Engineer: Our nanobody covers a patch of helix, strand and adjoining loops on a bacterial anti-sigma factor antagonist.

The target sequence is: MASDVTRFNIQTIDGVTIAKFIDNRILDEATIQVIGEQMYRLVDDHGLRKVVLDFESVEHLSSAALGKLINMKKKMDAAGGQLAMCSLRSELLKIFKVTKLTKVFDIHASVEKALKGF

The starting binder is: EVQLVESGGGLVQAGGSLRLSCAASGFTVSSNIMYWYRQAPGKQRVVVASISKKGSTLYSNSVKGRFTISRDNAKNTVYLQMNSLKPEDTAVYYCARGGVRGPRGVSHWGQGTQVTVSS

Computed backbone of the complex, before any changes:
Amino acid sequence: MASDVTRFNIQTIDGVTIAKFIDNRILDEATIQVIGEQMYRLVDDHGLRKVVLDFESVEHLSSAALGKLINMKKKMDAAGGQLAMCSLRSELLKIFKVTKLTKVFDIHASVEKALKGF
Amino acid sequence: EVQLVESGGGLVQAGGSLRLSCAASGFTVSSNIMYWYRQAPGKQRVVVASISKKGSTLYSNSVKGRFTISRDNAKNTVYLQMNSLKPEDTAVYYCARGGVRGPRGVSHWGQGTQVTVSS
């Protein structure tokens, strides 16, 4: 039976869960919904409280996906956890800057740099 | 009061299988998030698999497709079925009970069971 969290590669470094997106393109509503639900399960179902979302494989991300990320931040905050993001390509990072989400999210260039904040 | 006792570890050849058991007392496994962690020599203890209260499972990428976490609520026991074992799976395996909230993730640990995979 496949894991309920299939859209992320999961590893642990220094007690921090690195959830790396598998999908290159997070654009259509069906994909965004599935990825969002699986991301939420990390916190809601599996009790993970120190999470880094790794965007290394993500080439395209629609603005609709940003809503899922904002909700993930809210869930982590409510659970007393800590959320960081890393490895956003420059074009994706521009979307975060224009929408002022760089003020909301703890964003780093790499997994290594993100881990320093934990 | 709360106890977690792992068993089923041992020496096995690469490609083989083992089934680990975690007998729990002092609480109900189905009312808790339960984890298997492992600690290889010189390495940090890392999560291998978890099973949520409602039965949802999560696996680390290194064991996905080879290991299966499960539970038997009547026996208050959590299992880890380990197939296609590799030398890099050599570690002490720990059963763990999830915490309530905050950064502590784990409230109770078992004593661990050694798994050694020879080539």

What holds them together?

Analyst: Every structure and binding effect we discuss is computed, not measured. Numbering runs sequentially along each chain, not by an antibody scheme. Target His46 forms hydrogen bonds with binder Ser50 and Ser56 and, through its backbone, with binder Tyr35. Target Asp45 makes a salt bridge with binder Lys54. From the binder's framework, Gln44 meets target Asp14, Val46 rests on target Thr12, and Asn61 lies along target Asn9 and Ile10.

Engineer: The first trial gives the binder leucine in place of Thr57, asparagine in place of Gly98 and proline in place of Gly102. In CDR2, Thr57 grazes target Ser3, Asp4, Val5 and His46. In CDR3, Gly98 has no steady contact, while Gly102 shares a backbone hydrogen bond with target Ala79. Is this variant predicted to bind more tightly than the start?

Analyst: Yes, more tightly, and it becomes the baseline. Leu57 only brushes target His46, neither Asn98 nor Pro102 holds a contact, and binder Leu58 trades target Val5 for Leu42. That repacking may help, but no single mutation can take the credit.

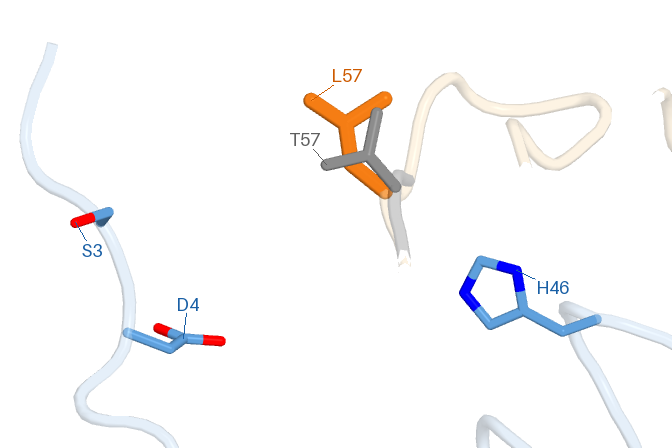
Leucine (new, orange) in place of Thr57 (old, gray), with target Ser3, Asp4 and His46 (blue). Only one of the repeated predictions is pictured each time, with dashes for its possible hydrogen bonds; the text counts only contacts that most of the models share.

Engineer: Next come asparagine in place of Ser52 and asparagine in place of Lys54, both in CDR2. Ser52 rests against target Asp45, which Lys54 now only skims. Will the target be bound less tightly in the prediction?

Analyst: Yes, far less tightly. No reliable pose emerges, so the new contacts are unknown. Perhaps asparagine crowds position 52, or the acidic target Asp45 favors a positive charge nearby.

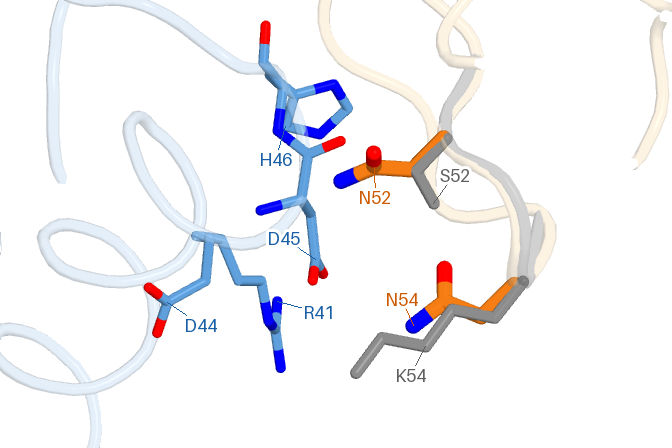
Asparagines in place of Ser52 and Lys54, overlaid on the earlier pose, with target Asp45 and His46.

Engineer: Take leucine in place of Ser56 and lysine in place of Arg104. Ser56 lies against target Asp45 and hydrogen-bonds to His46; Arg104, in CDR3, has no stable partner. Does this bring about stronger predicted binding?

Analyst: No, predicted binding weakens sharply, and the binder cannot be placed with confidence. Leucine's side chain cannot make serine's hydrogen bond, but that loss is not established as the cause.

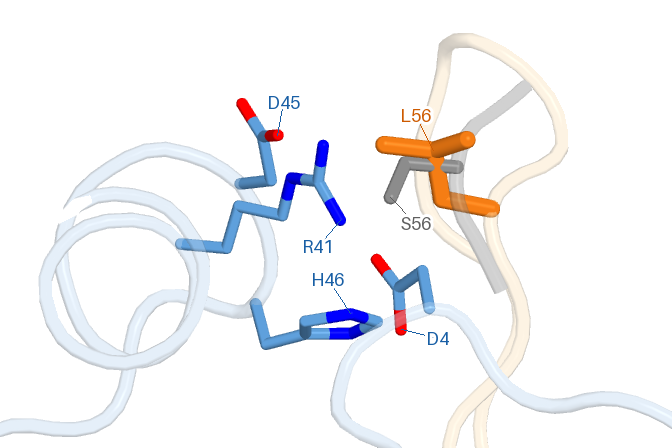
Leucine in place of Ser56, with target Arg41, Asp45 and His46.

Engineer: What about glutamine in place of Ser50, lysine in place of Ser52 and tyrosine in place of Lys54? Ser50 hydrogen-bonds to target His46, and the other two sit by target Asp45. Does that reduce computed binding?

Analyst: Yes, it reduces computed binding greatly, leaving no dependable pose. Long side chains replace two small serines, which may leave too little room for the target's helix.

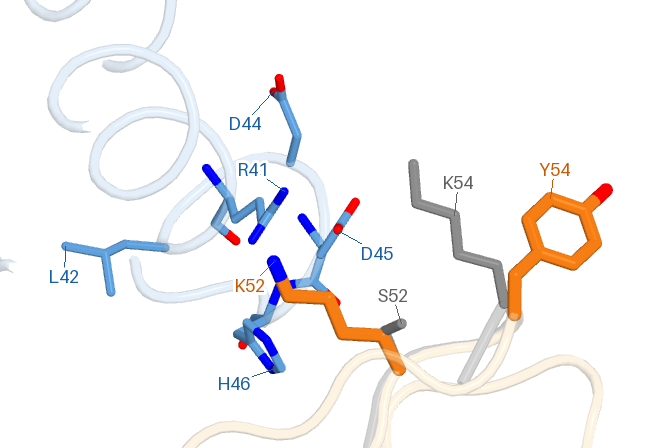
Tyrosine in place of Lys54 and lysine in place of Ser52, overlaid on the earlier pose, with target Arg41, Asp45 and His46.

Engineer: Consider histidine in place of Ile33 and histidine in place of Ser50. Ile33, in CDR1, leans on target Asp45 and on His46, Ser50's partner. Is this variant expected to bind more tightly than the baseline?

Analyst: No, it is expected to bind much less tightly. Its placement is uncertain, though two added rings could plausibly crowd target His46.

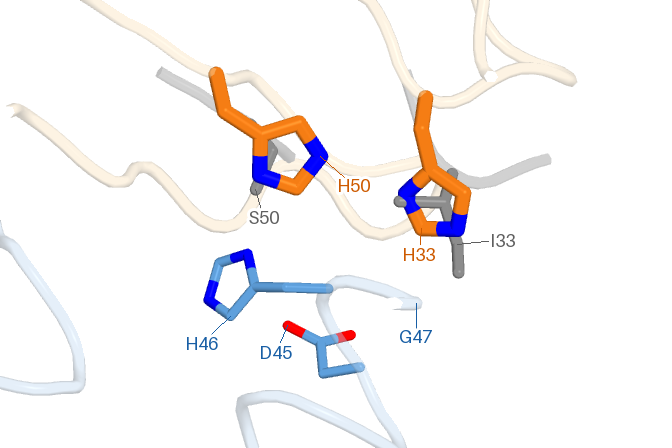
Histidines in place of Ile33 and Ser50, with target Asp45, His46 and Gly47.

Engineer: Now CDR2 takes isoleucine in place of Leu58 and valine in place of Tyr59. Leu58 nestles against target Ile10, Leu42 and His46, while Tyr59 just reaches Ile10. Will the modelled binder hold the target less tightly?

Analyst: Yes, far less tightly, with no trustworthy pose. Isoleucine stays hydrophobic but branches nearer the backbone, so shape may matter here. Losing the neighboring aromatic ring could also contribute.

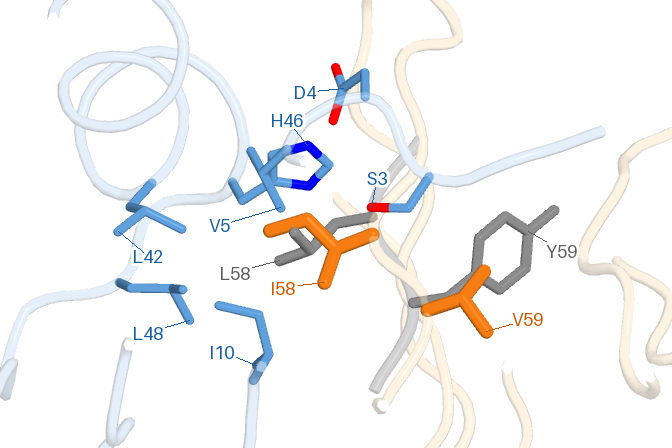
Isoleucine in place of Leu58 and valine in place of Tyr59, with target Ile10, Leu42 and His46.

Engineer: Suppose we have phenylalanine in place of Ile33 and glycine in place of Ser50, both contacts of target His46. Does stronger binding result in the prediction?

Analyst: No, predicted binding weakens greatly, and the complex is unresolved. Glycine gives up the hydroxyl that bonds to target His46, and the space it frees may not suit a bulky ring at position 33.

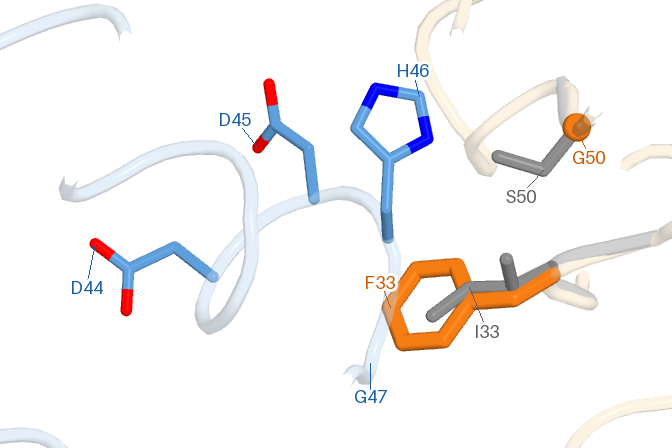
Phenylalanine in place of Ile33 and glycine in place of Ser50, overlaid on the earlier pose, with target Asp45 and His46.

Engineer: Then there is serine in place of Leu58, with phenylalanine in place of Tyr59. Leu58 covers target Ile10, Leu42 and His46; Tyr59 grazes Ile10. Does the pair reduce predicted binding?

Analyst: Yes, severely, and no convincing pose appears. The ring at position 59 survives this time, which points suspicion toward the loss of leucine's hydrophobic packing.

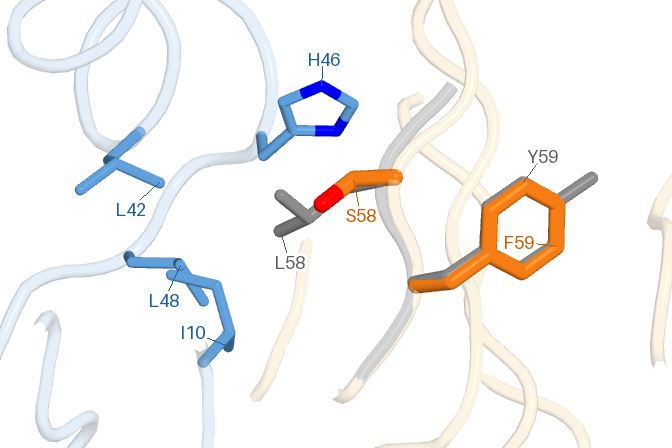
Serine in place of Leu58 and phenylalanine in place of Tyr59, overlaid on the earlier pose, with target Ile10, Leu42 and His46.

Engineer: Next are tyrosine in place of Ser56 and glycine in place of Pro103. Ser56 touches target Asp45 and bonds to His46; Pro103, in CDR3, has no lasting contact. Is this variant predicted to bind more tightly than the baseline?

Analyst: Yes, more tightly, and both mutations carry forward. Tyr56 lies against target Arg41 and Asp45, giving up the His46 bond. Gly103 brushes target Arg49, and binder Ile33 leaves target Asp45. Serine's bond is evidently dispensable, and a flat ring with a polar tip may suit this charged surface better than leucine does, although Gly103 could share the credit.

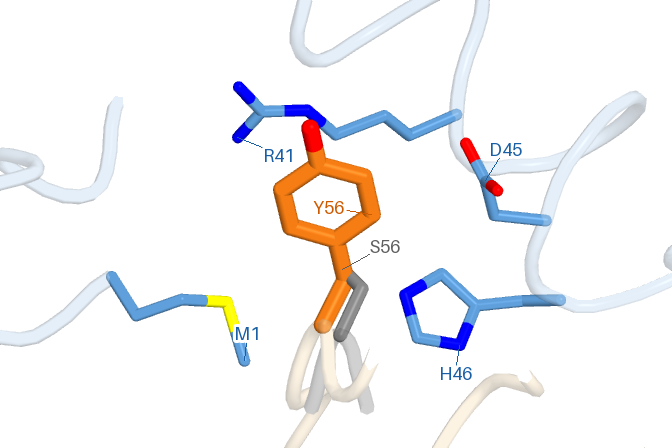
Tyrosine in place of Ser56, with target Arg41, Asp45 and His46.

Engineer: Take threonine in place of Ser50 and isoleucine in place of Gly55. Ser50 both bonds to and presses on target His46; Gly55, also in CDR2, has no steady contact. Will the target be bound less tightly, as computed?

Analyst: Yes, much less tightly, without a reliable pose. Threonine keeps a hydroxyl, but its extra methyl may not fit. Alternatively, the loop may need glycine's flexibility to turn.

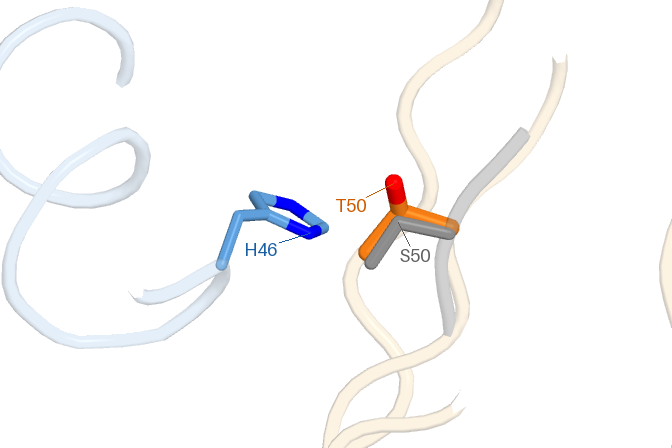
Threonine in place of Ser50, overlaid on the earlier pose, with target His46.

Engineer: How about threonine in place of Ile33, isoleucine in place of Leu57 and glutamate in place of Asn98? Ile33 rests on target His46, Leu57 skims it, and Asn98 now grazes target Gly47. Do these bring about stronger predicted binding?

Analyst: No, predicted binding weakens sharply. Yet Thr33 keeps the packing and adds a hydrogen bond to target Asp45's backbone, Ile57 still skims target His46, and Glu98 settles against target Gly47. These contacts do not explain the loss.

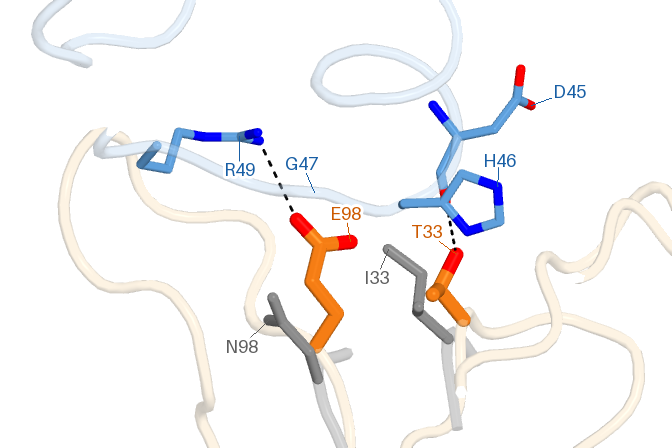
Threonine in place of Ile33 and glutamate in place of Asn98, with target Asp45, His46, Gly47 and Arg49.

Engineer: Another trial has tryptophan in place of Gly55, tryptophan in place of Tyr56 and asparagine in place of Leu58. Gly55 lacks a partner, Tyr56 covers target Arg41 and Asp45, and Leu58 meets target Ile10, Leu42 and His46. Does this reduce modelled binding?

Analyst: Yes, drastically, and the pose is uncertain. Polar asparagine probably suits the hydrophobic patch poorly, and adjacent tryptophans may overfill the loop.

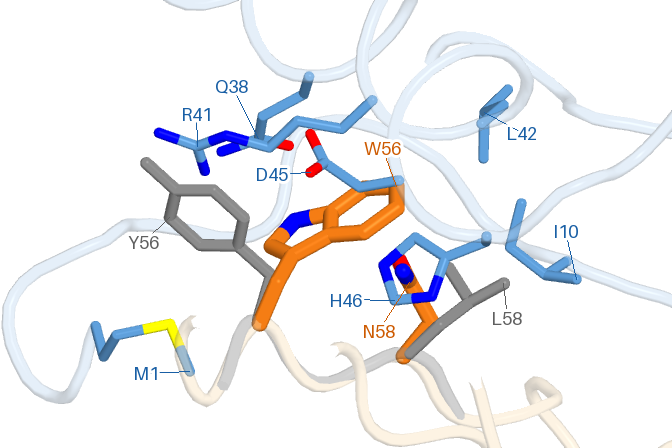
Tryptophan in place of Tyr56 and asparagine in place of Leu58, overlaid on the earlier pose, with target Ile10, Arg41, Leu42 and Asp45.

Engineer: Consider glutamine in place of Ser50 and glutamine in place of Leu57. Ser50 bonds to target His46, which Leu57 hardly reaches. Is the variant expected to bind more tightly than the baseline?

Analyst: No, far less tightly, with no credible placement. Glutamine at position 50 again accompanies a large predicted loss, consistent with a cramped site.

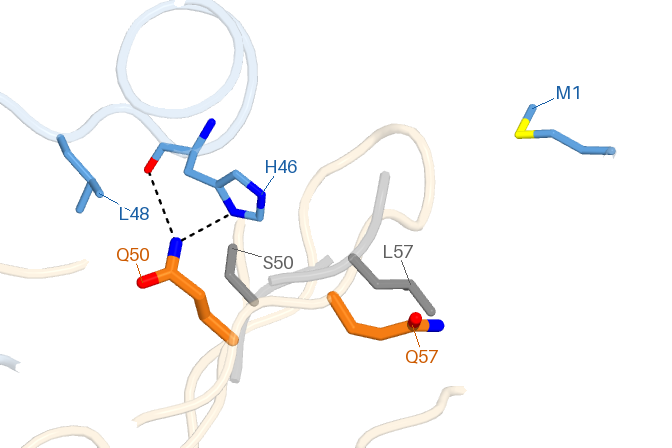
Glutamines in place of Ser50 and Leu57, with target His46 and Leu48.

Engineer: Now CDR3 takes alanine in place of Gly99 and serine in place of Val100. Neither original residue touches the target steadily. Will the target be bound less tightly in the prediction?

Analyst: No, predicted binding is tighter, and both mutations join the baseline. Neither new residue holds a contact either, so the interface offers no explanation. A change in the loop's preferred shape is one possibility.

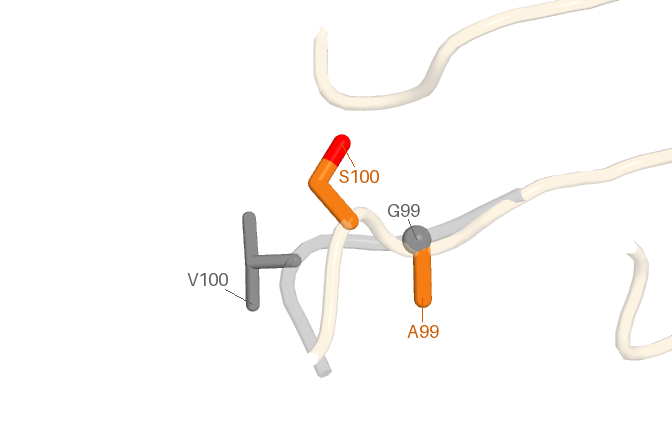
Alanine in place of Gly99 and serine in place of Val100, with no target residue close enough to draw.

Engineer: What of lysine in place of Ile33 and asparagine in place of Ser50? Ile33 leans on target His46, and Ser50 hydrogen-bonds to it. Does that bring about stronger computed binding?

Analyst: No, computed binding weakens greatly, and no pose is dependable. A long charged side chain and a larger amide may disrupt the close fit around that histidine.

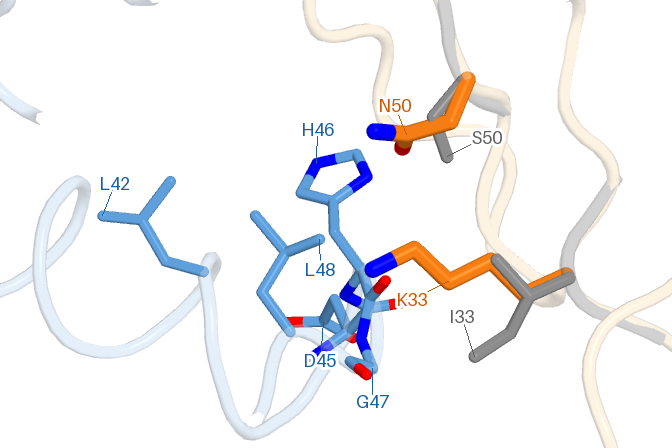
Lysine in place of Ile33 and asparagine in place of Ser50, overlaid on the earlier pose, with target Asp45, His46 and Gly47.

Engineer: Next come tryptophan in place of Tyr56 and tryptophan in place of Tyr59. Tyr56 lies on target Arg41 and Asp45; Tyr59 brushes target Ile10. Do they reduce predicted binding?

Analyst: Yes, heavily, leaving the binder's position unclear. Both variants containing Trp56 fare badly, so its larger ring may fit less well than tyrosine's, though neither trial isolates it.

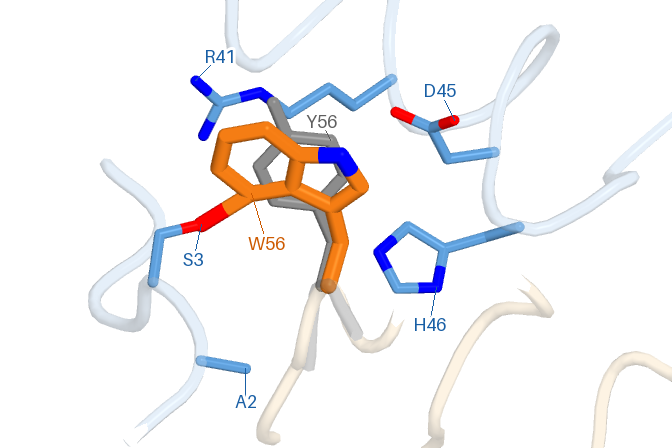
Tryptophan in place of Tyr56, with target Arg41, Asp45 and His46.

Engineer: In CDR1, take tyrosine in place of Asn32 and proline in place of Ile33. Asn32 has no stable contact, and Ile33 rests on target His46. Is this variant predicted to bind more tightly than the baseline?

Analyst: No, much less tightly. Tyr32 finds no partner, while Pro33 keeps the packing. Binder Tyr35 even gains contact with target Leu48, and binder Asn98 hydrogen-bonds to the backbones of target His46 and Gly47. The contacts leave this drop unexplained.

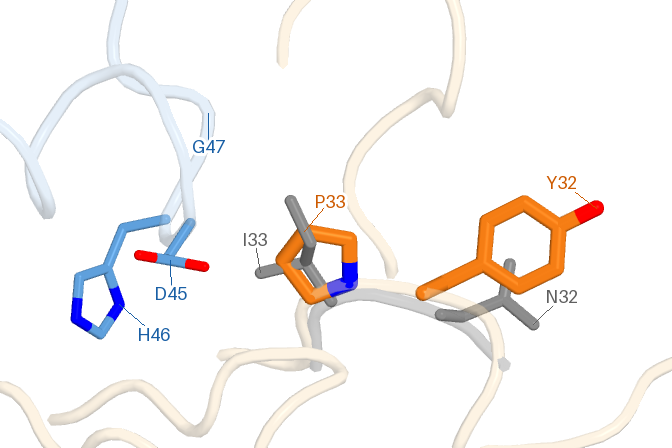
Proline in place of Ile33 and tyrosine in place of Asn32, with target Asp45, His46 and Gly47.

Engineer: Suppose tyrosine in place of Asn32 comes with lysine in place of Arg104. Neither original residue has a steady target contact. Will the modelled binder hold the target less tightly?

Analyst: Yes, far less tightly, although neither replacement engages the target. Each mutation also appears in another large predicted loss, so either might act indirectly, perhaps through loop shape.

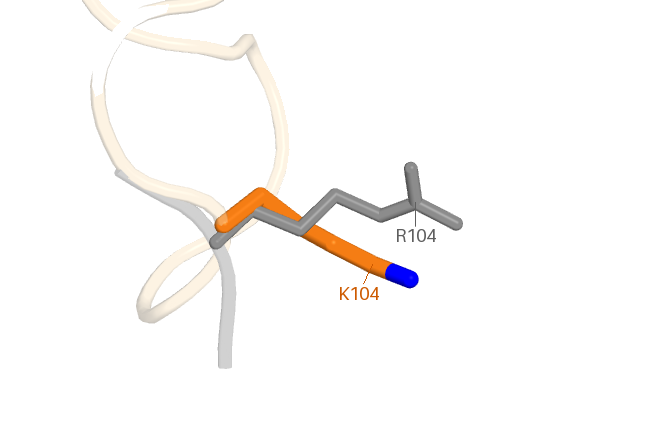
Lysine in place of Arg104, with no target residue close enough to draw.

Engineer: Then consider proline in place of Ile33 with aspartate in place of Ser107. Ile33 touches target His46; Ser107, in CDR3, has no lasting contact. Does this bring about stronger predicted binding?

Analyst: No, predicted binding roughly matches the baseline, which stays unchanged. Pro33 rests on target His46, and Asp107 has no partner. Binder Tyr35 gains packing against target His46 and Leu48, and binder Val47 adds a backbone hydrogen bond to target Thr12, without net benefit. Proline seems tolerable here, making Tyr32 the likelier problem in their earlier pairing.

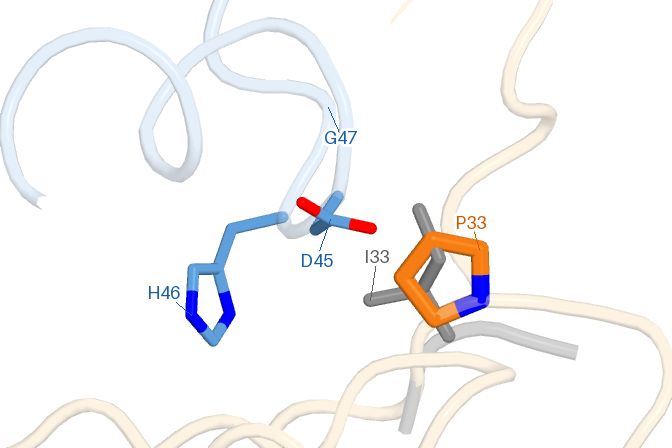
Proline in place of Ile33, with target Asp45, His46 and Gly47.

Engineer: Which design comes out best overall?

Analyst: The one carrying Tyr56, Leu57, Asn98, Ala99, Ser100, Pro102 and Gly103. It is predicted to bind far better than the start, with moderate confidence in its interface.

Its sequence is: EVQLVESGGGLVQAGGSLRLSCAASGFTVSSNIMYWYRQAPGKQRVVVASISKKGYLLYSNSVKGRFTISRDNAKNTVYLQMNSLKPEDTAVYYCARNASRPGRGVSHWGQGTQVTVSS

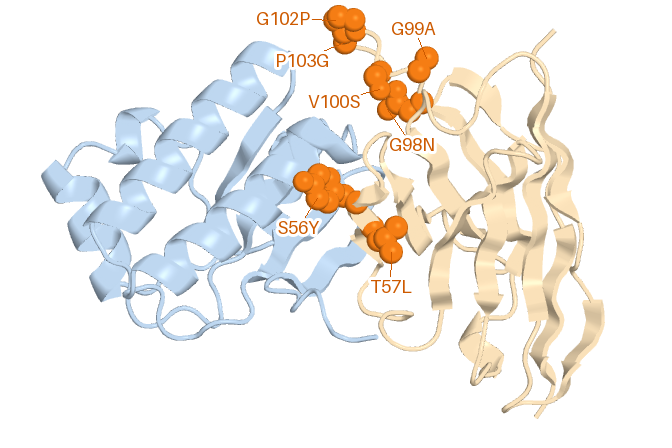
The whole final complex, with the target pale blue, the binder pale orange and side chains that differ from the start as orange spheres.

Engineer: So what does this target want from a binder?

Analyst: The predictions favor a close fit around target His46: a small hydrogen-bonding serine at binder position 50, Tyr35 bonding to the histidine's backbone, and a compact nonpolar residue at 33. They favor leucine at 58 against target Ile10 and Leu42, a small serine at 52 beside target Asp45, and tyrosine at 56 across target Arg41 and Asp45. The binder's framework holds the strands, with Val46 on target Thr12, Asn61 along target Asn9 and Ile10, and Lys64 bonding to target Asn9.

The predictions disfavor variants that replace binder Ser50 or Leu58, enlarge Ser52, or carry leucine or tryptophan at 56, tyrosine at 32 or lysine at 104. Because the mutations come in groups, each preference is an inference. CDR3 changes accompany every predicted gain despite little direct contact, so that loop is worth varying, while extra contacts alone are no reason to expect tighter binding.